Biochemist: The target is a GNAT family N-acetyltransferase from Bacillales.

Target sequence: MEEYYTEEHQSQKIITSKADMMEDRRYSFVVCHKEDDRIIGSIGLSFVVRGPLQSCMIGFDLDQAYNGKGYMTEAVKQVVRYAFDELKFHRIVGEASPRNPGSIRVLEKAGFHKEGISRSNVKINGEWEDHQVLAIINPSEDI

Starting minibinder: SPSRRSSVELSFGDDAARFDEFMRLLSEKIEALKKAARDDAAARRRARELRDRIAERFGLSPRLVDSLARWLARNPGARAALRRYFHILVID

This is the structural model for those sequences.
Amino acid sequence: MEEYYTEEHQSQKIITSKADMMEDRRYSFVVCHKEDDRIIGSIGLSFVVRGPLQSCMIGFDLDQAYNGKGYMTEAVKQVVRYAFDELKFHRIVGEASPRNPGSIRVLEKAGFHKEGISRSNVKINGEWEDHQVLAIINPSEDI
Amino acid sequence: SPSRRSSVELSFGDDAARFDEFMRLLSEKIEALKKAARDDAAARRRARELRDRIAERFGLSPRLVDSLARWLARNPGARAALRRYFHILVID
């Protein structure tokens, strides 16, 4: 599944607007462990909504060999700082399965707060699953 | 504790042409690495040349370029996640 925004820049006005969305649609961060120069995971910002919302969603993935050592927490903090300071987001949302308490702990340690449960959010292995919703708010008034 | 550090080593921002060049060179290196695995000496030289060119052109260590190429080769879906706002975070 490639890019659902990359295909259709047909009219001049639509092309200009769609190009702006594509450039501001996703931000990808590849996490490298300096000591061994290994790529150990990634972080993405997606579902960008501008205007009065200035919001995006964060997701991340870490090689299991590096779990529980604070690497992803530090990486998430850096991405949040970049998102607030450089990308001017006001709000970042993370959703995590209750079956992945490590992701919830990473988000909480990075400063996210729980906002509730998104009930029956996604179907996994034939079962509809709830997701924990967490968010972090930009303390800066510059937005 | 403050023992962890991170930094952004590479960012393309609004420079779409620079990002497109980066991805093109990385793709060529990945293909050269695949050929080099078949004991192809010319492909090994090409992979080293691309590593060094990418490192110099984009201000990366050659070792990091190799790690990124191997990671993308093993994770085809990760290529689709890369966009113009691609960054490398380095953690101590």
């Amino acid at each position: 599944m490639e890019e659902y925004y990359t295909e259709e820049h047909q009219s001049q006005k639509i092309i200009t607007s769609k190009a702006d969305m594509m450039e501001d649609r996703r931000y990808s961060f590849v996490v490298c462990h300096k000591e061994d120069d290994r790529i150990i995971g990634s972080i993405g910002l997606s579902f960008v909504v501008r205007g009065p919302l200035q919001s995006c969603m964060i997701g991340f993935d870490l090689d299991q060999a590096y779990n529980g050592k604070g690497y992803m927490t530090e990486a998430v903090k850096q991405v949040v700082r970049y998102a607030f300071d450089e990308l001017k987001f006001h709000r970042i949302v993370g959703e995590a399965s209750p079956r992945n308490p490590g992701s919830i702990r990473v988000l909480e340690k990075a400063g996210f707060h729980k906002e509730g449960i998104s009930r029956s959010n996604v179907k996994i292995n034939g079962e509809w699953e709830d997701h924990q919703v967490l968010a972090i708010i930009n303390p800066s008034e510059d937005i | 504790s403050p023992s962890r550090r991170s930094s952004v080593e590479l960012s393309f921002g609004d420079d779409a042409a620079r990002f497109d060049e980066f991805m093109r060179l990385l793709s060529e290196k990945i293909e050269a690495l695949k050929k080099a695995a078949r004991d192809d000496a010319a492909a090994r030289r090409r992979a080293r040349e691309l590593r060094d060119r990418i490192a110099e052109r984009f201000g990366l260590s050659p070792r990091l370029v190799d790690s990124l190429a191997r990671w993308l080769a093993r994770n085809p879906g990760a290529r689709a996640a890369l966009r113009r706002y691609f960054h490398i975070l380095v953690i101590d």

Structural biologist: All structures and outcomes here are computed predictions, not measurements.

Biochemist: The first step changes the binder's aspartate 66 to glutamate, alanine 81 to glutamine and tyrosine 85 to asparagine. What does that do?

Structural biologist: It greatly enhances predicted binding, making this the incumbent. Helical Gln81 trades a backbone hydrogen bond with target Ser28 for bonding and packing with Arg26. Loop residue Asn85 loses tyrosine's Glu23 packing and Ser28 bond, but hydrogen-bonds to the target backbone at Glu23 and Arg26 and rests against Tyr27. Position 66 makes no lasting contact either way. This step cannot apportion credit.

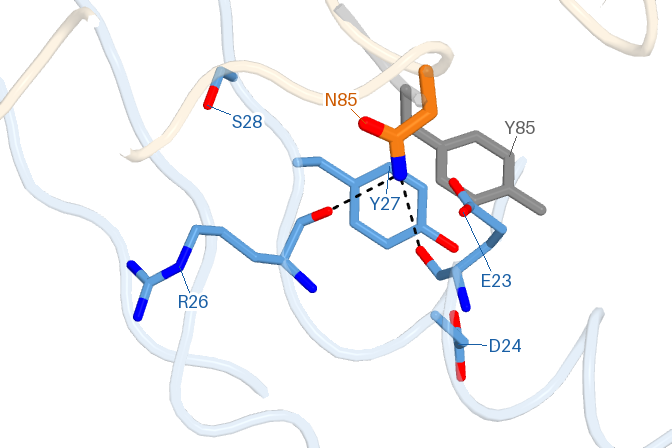
Tyrosine 85 to asparagine near target Glu23, Arg26 and Tyr27, with the old side chain gray, the new orange and the target blue. The close-ups each come from a single predicted structure, whose polar contacts are dashed; the text follows the consensus of the predictions, so the two can differ.

Biochemist: What is expected from leucine 68 to valine?

Structural biologist: Much weaker binding is predicted. From the binder's third helix, leucine nestles against target Ile39. Valine hardly reaches it, so length seems to matter.

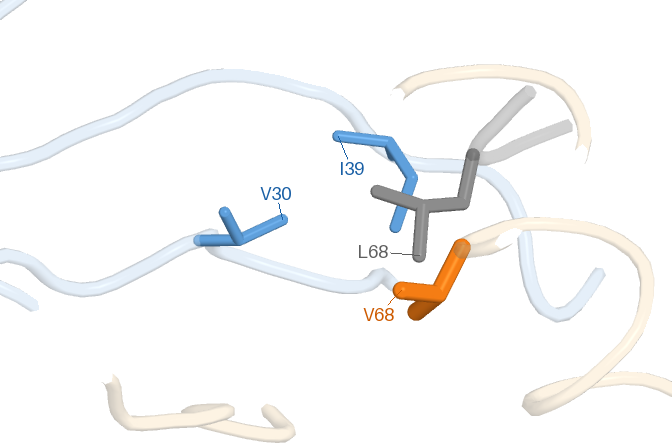
Leucine 68 to valine beside target Val30 and Ile39.

Biochemist: Does the leucine 82 to arginine variant hold on more tightly?

Structural biologist: Seemingly not; its modelled grip loosens sharply. This loop leucine only grazes target Ser28, and arginine finds no steady partner. The binder also loses Gln81's bond to Arg26 and Trp71's packing on Val30, suggesting an indirect disturbance.

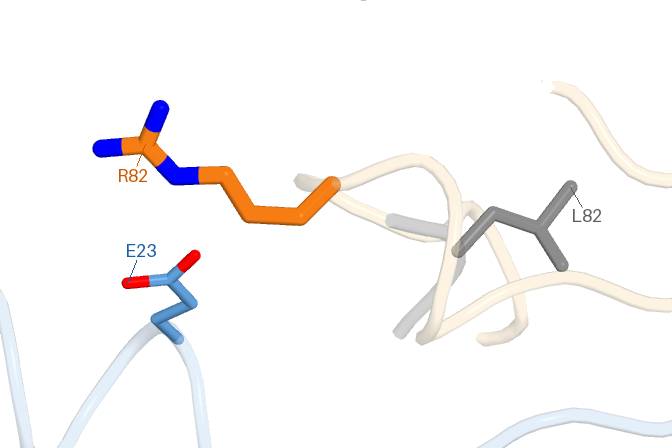
Leucine 82 to arginine near target Glu23, with the old binder laid onto the new pose.

Biochemist: Explain the effect of leucine 68 to isoleucine with valine 90 to lysine.

Structural biologist: They impair predicted binding. Isoleucine, like valine, scarcely meets target Ile39. On the binder's second strand, Lys90 keeps the Lys34 contact and adds Cys32 packing and a salt bridge to Asp37. Those gains may not repay the lost leucine contact.

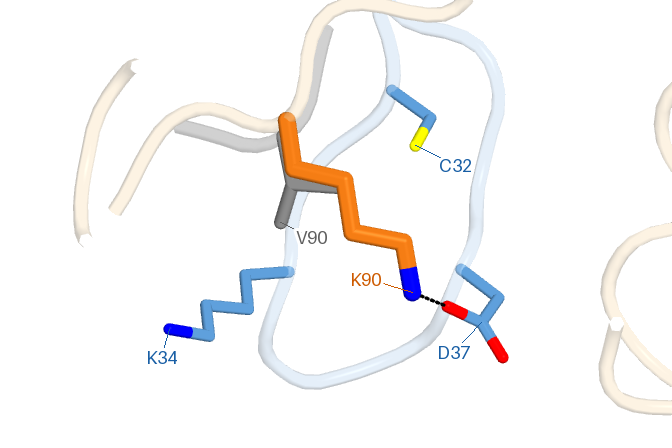
Valine 90 to lysine among target Cys32, Lys34 and Asp37.

Biochemist: What should asparagine 85 to serine with aspartate 92 to tyrosine do?

Structural biologist: They are expected to diminish binding. The shorter serine keeps the bond to target Arg26 but misses Glu23, a plausible cost. Tyr92 leans on target Lys34, which aspartate only brushes.

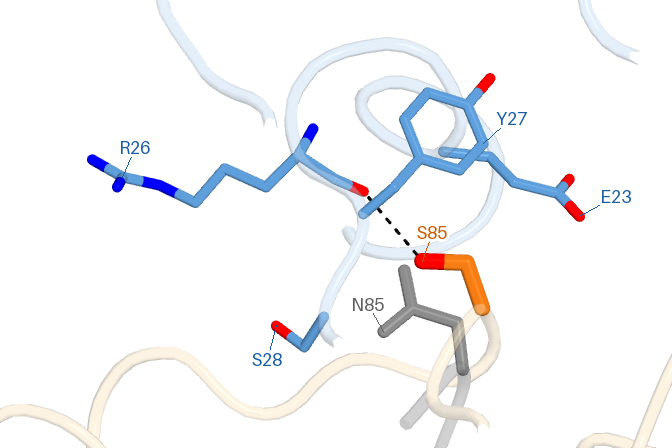
Asparagine 85 to serine near target Glu23, Arg26 and Tyr27.

Biochemist: Does leucine 89 to glutamine tighten the hold?

Structural biologist: No, the predicted hold is far looser. This strand residue still pairs with the target backbone at Val30 and Cys32, but swaps packing on Phe29 for a hydrogen bond to Gln78. A polar amide is apparently a poor substitute beside that aromatic ring.

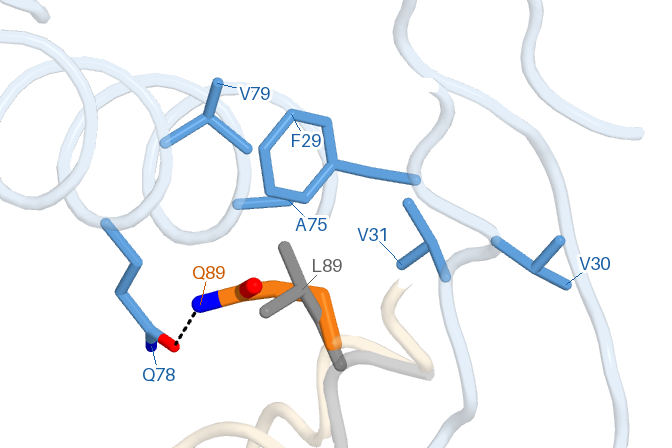
Leucine 89 to glutamine near target Phe29 and Gln78.

Biochemist: What do leucine 64 to arginine and phenylalanine 86 to arginine do?

Structural biologist: They badly impair predicted binding, leaving no reliable bound arrangement. In the incumbent, helical Leu64 rests on target Cys32 and the loop's Phe86 on Ser28. Burying charge there could be costly, but either change might be responsible.

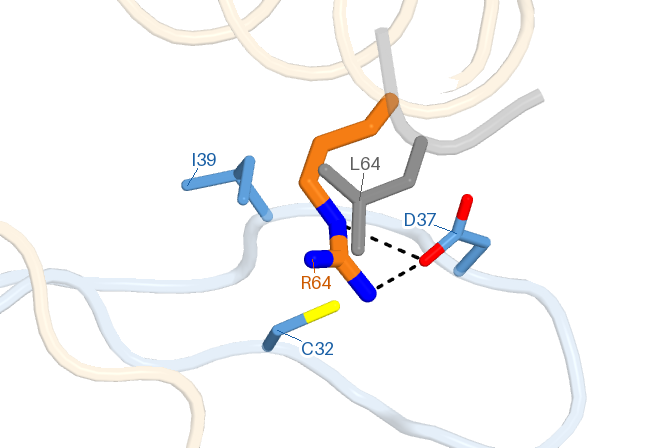
Leucine 64 to arginine near target Cys32, Asp37 and Ile39.

Biochemist: What is expected from asparagine 85 to histidine, isoleucine 91 to glutamate and aspartate 92 to glutamine?

Structural biologist: Predicted binding is greatly diminished, and the binder cannot be placed with confidence. Asn85's hydrogen bonds are at stake, and a charge replaces the strand isoleucine lying against target Tyr71 and Ala75. Asp92 has little contact to lose. No single culprit can be identified.

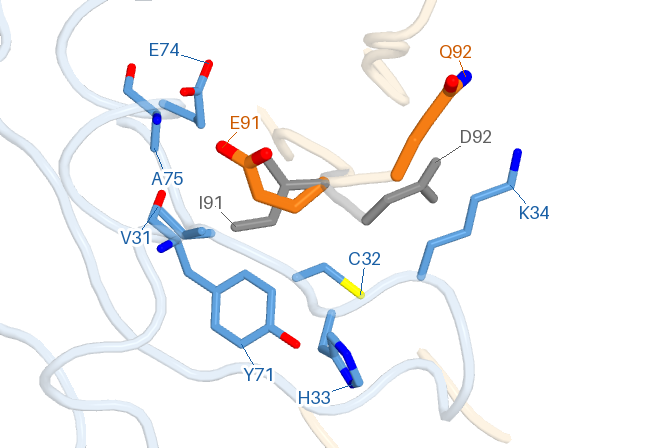
Isoleucine 91 to glutamate and aspartate 92 to glutamine near target Lys34, Tyr71 and Ala75.

Biochemist: Does the leucine 89 to valine variant grip more tightly?

Structural biologist: Seemingly not; its computed grip loosens. Valine keeps the strand pairing and target Phe29, even adding Ala75 and Gln78, so the contacts don't explain the loss.

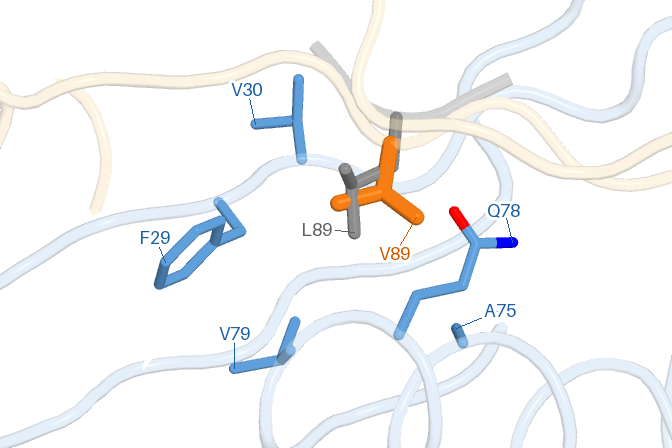
Leucine 89 to valine near target Phe29, Ala75 and Gln78.

Biochemist: Explain what leucine 64 to isoleucine and asparagine 85 to glutamine do.

Structural biologist: They strongly impair predicted binding. Ile64 keeps target Cys32 and adds Asp37. Gln85 still touches Tyr27 but loses the backbone bonds to Glu23 and Arg26, perhaps because its amide extends too far.

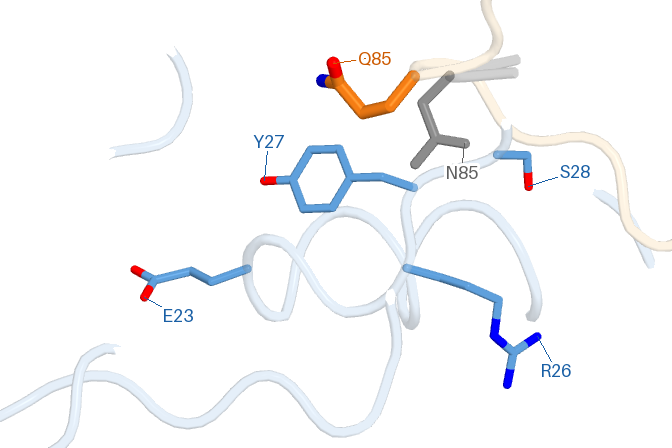
Asparagine 85 to glutamine near target Glu23, Arg26 and Tyr27.

Biochemist: What is the likely outcome of histidine 87 to aspartate with valine 90 to leucine?

Structural biologist: Much weaker binding is expected. Asp87 retains the strand pairing with target Ser28 and Val30 and the Phe29 contact, but loses Tyr82. Leu90 adds Cys32, and the binder shifts position. A carboxylate may suit those aromatic neighbours poorly.

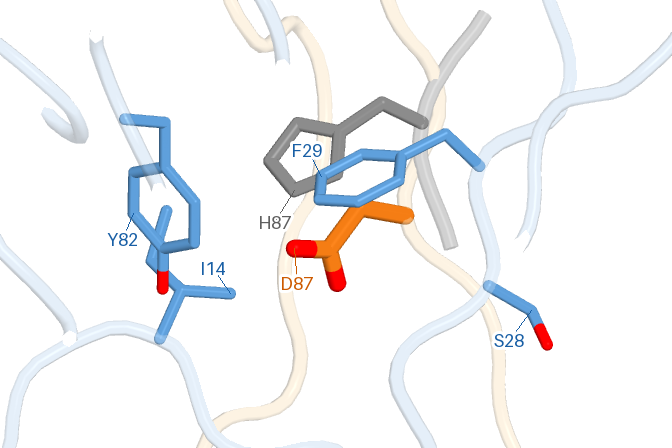
Histidine 87 to aspartate near target Phe29 and Tyr82.

Biochemist: Do histidine 87 to isoleucine and isoleucine 91 to valine give a tighter hold?

Structural biologist: By prediction, yes, and this becomes the incumbent. Ile87 offers a nonpolar, strand-favoring side chain to the same target rings, Phe29 and Tyr82. Val91 keeps its backbone pairing and its contacts with Tyr71 and Ala75, adding Val31 and Glu74. Either could help. Binder Ser6 loses its bond to Gln78.

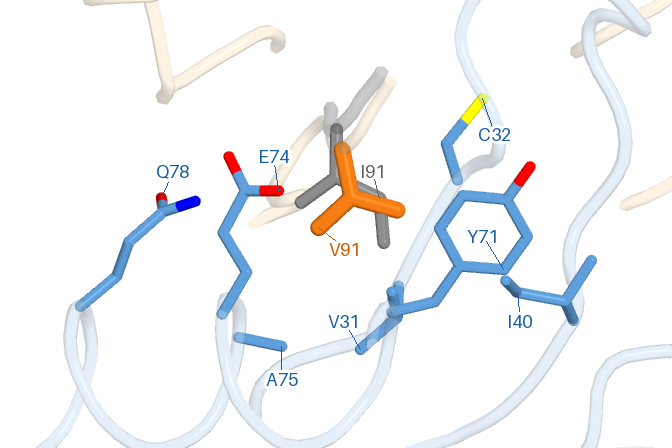
Isoleucine 91 to valine among target Val31, Tyr71, Glu74 and Ala75.

Biochemist: Explain the effect of serine 6 to alanine.

Structural biologist: It enhances predicted binding and is carried forward. This serine on the binder's first strand now lacks a steady partner, whereas alanine sits against the target helix at Glu74 and Gln78. A methyl group plausibly fits better than an unpaired hydroxyl.

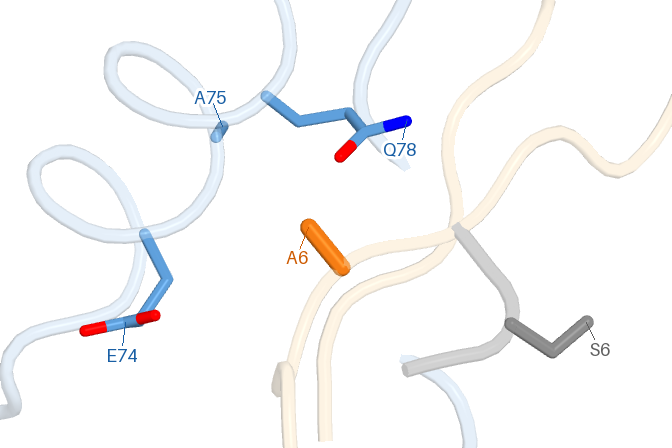
Serine 6 to alanine near target Glu74 and Gln78, with the old binder laid onto the new pose.

Biochemist: What is expected from asparagine 85 to tyrosine?

Structural biologist: The prediction is far weaker binding. The restored tyrosine touches target Tyr27 but loses the bonds to Glu23 and Arg26. Made alone, this change supports the inference that asparagine's precise hydrogen bonding matters.

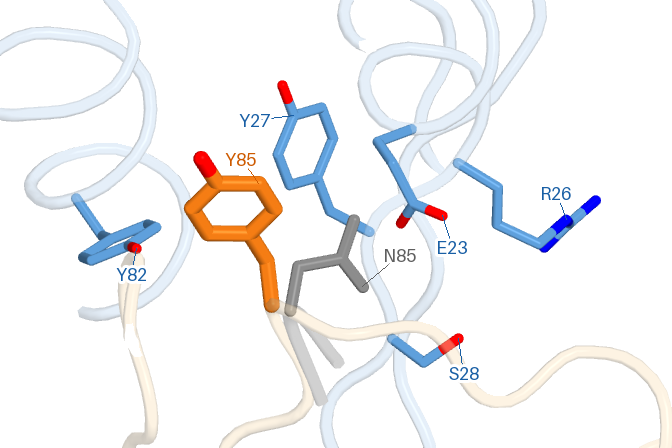
Asparagine 85 to tyrosine near target Glu23, Arg26 and Tyr27.

Biochemist: Does the arginine 48 to alanine variant hold more tightly?

Structural biologist: Seemingly not; its predicted grip stays similar, and the incumbent stands. Neither side chain engages the target from this spot on the binder's second helix.

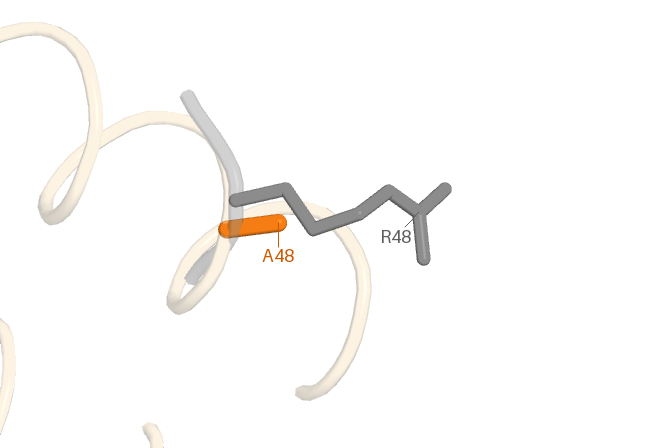
Arginine 48 to alanine, with no target residue close enough to draw.

Biochemist: What do arginine 4 to glutamate and isoleucine 87 to tyrosine do?

Structural biologist: They impair predicted binding. Glu4, in a loop, removes a like-charge encounter with target Arg81 but keeps no steady contact. Tyr87 adds Tyr27 packing and a hydrogen bond to Tyr82, yet binder Asn85 loses its Arg26 bond and Leu89 leaves Phe29. The larger ring may crowd its neighbours.

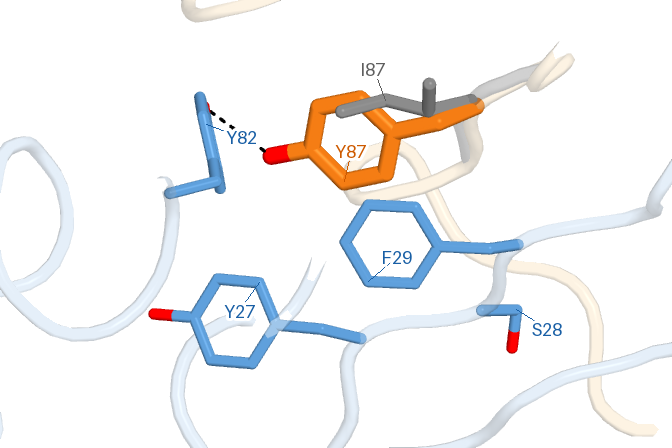
Isoleucine 87 to tyrosine among target Tyr27, Phe29 and Tyr82.

Biochemist: What is the expected outcome of alanine 78 to phenylalanine?

Structural biologist: Improved binding is predicted, and this becomes the incumbent. From the binder's fourth helix, alanine makes no lasting contact, while phenylalanine reaches Ser28, Val30 and Ser42 on the target's sheet. The ring likely fills unused space.

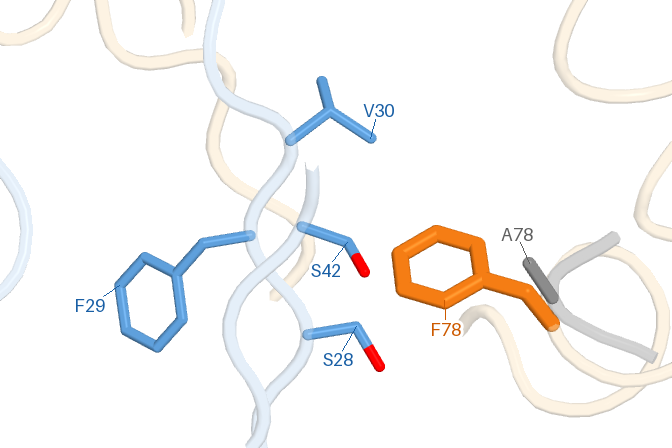
Alanine 78 to phenylalanine against target Ser28, Val30 and Ser42.

Biochemist: Which design is best overall?

Structural biologist: This one, predicted to bind far better than the start, with a confidently modelled interface. It carries Ala6, Glu66, Phe78, Gln81, Asn85, Ile87 and Val91.

Final sequence: SPSRRASVELSFGDDAARFDEFMRLLSEKIEALKKAARDDAAARRRARELRDRIAERFGLSPRLVESLARWLARNPGFRAQLRRNFIILVVD

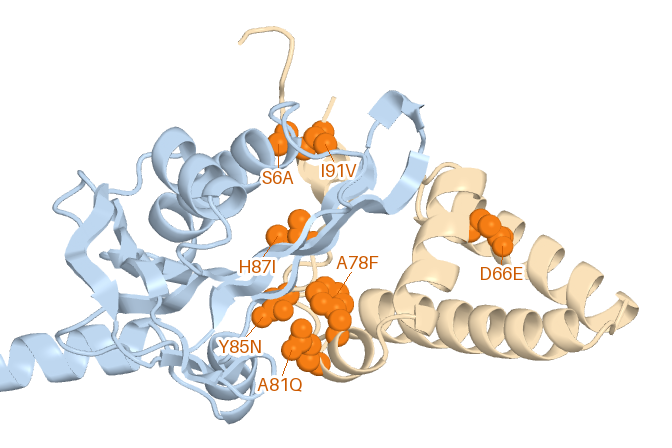
The final complex, with the target pale blue, the binder pale orange and side chains differing from the start as orange spheres.

Biochemist: What does this target want from a binder?

Structural biologist: The predictions favor a binder strand that pairs with the target backbone from Ser28 to Lys34 and presents nonpolar side chains: Ile87 toward target Phe29 and Tyr82, Leu89 toward Phe29, and Val91 toward Val31, Tyr71 and Ala75. Just before that strand, they favor Asn85 bonding to the target backbone at Glu23 and Arg26. The binder's Leu68 and Phe78 cover the target's sheet around Val30 and Ile39, and its small Ala6 suits the target helix at Glu74 and Gln78.

They disfavor shortening Leu68, replacing Asn85, putting glutamine or valine at 89, or putting arginine at 82. Designs with new charges at 64, 86, 87 or 91 also fare poorly, though those changes never come alone. An added salt bridge or hydrogen bond is no guarantee of better predicted binding when existing packing is lost.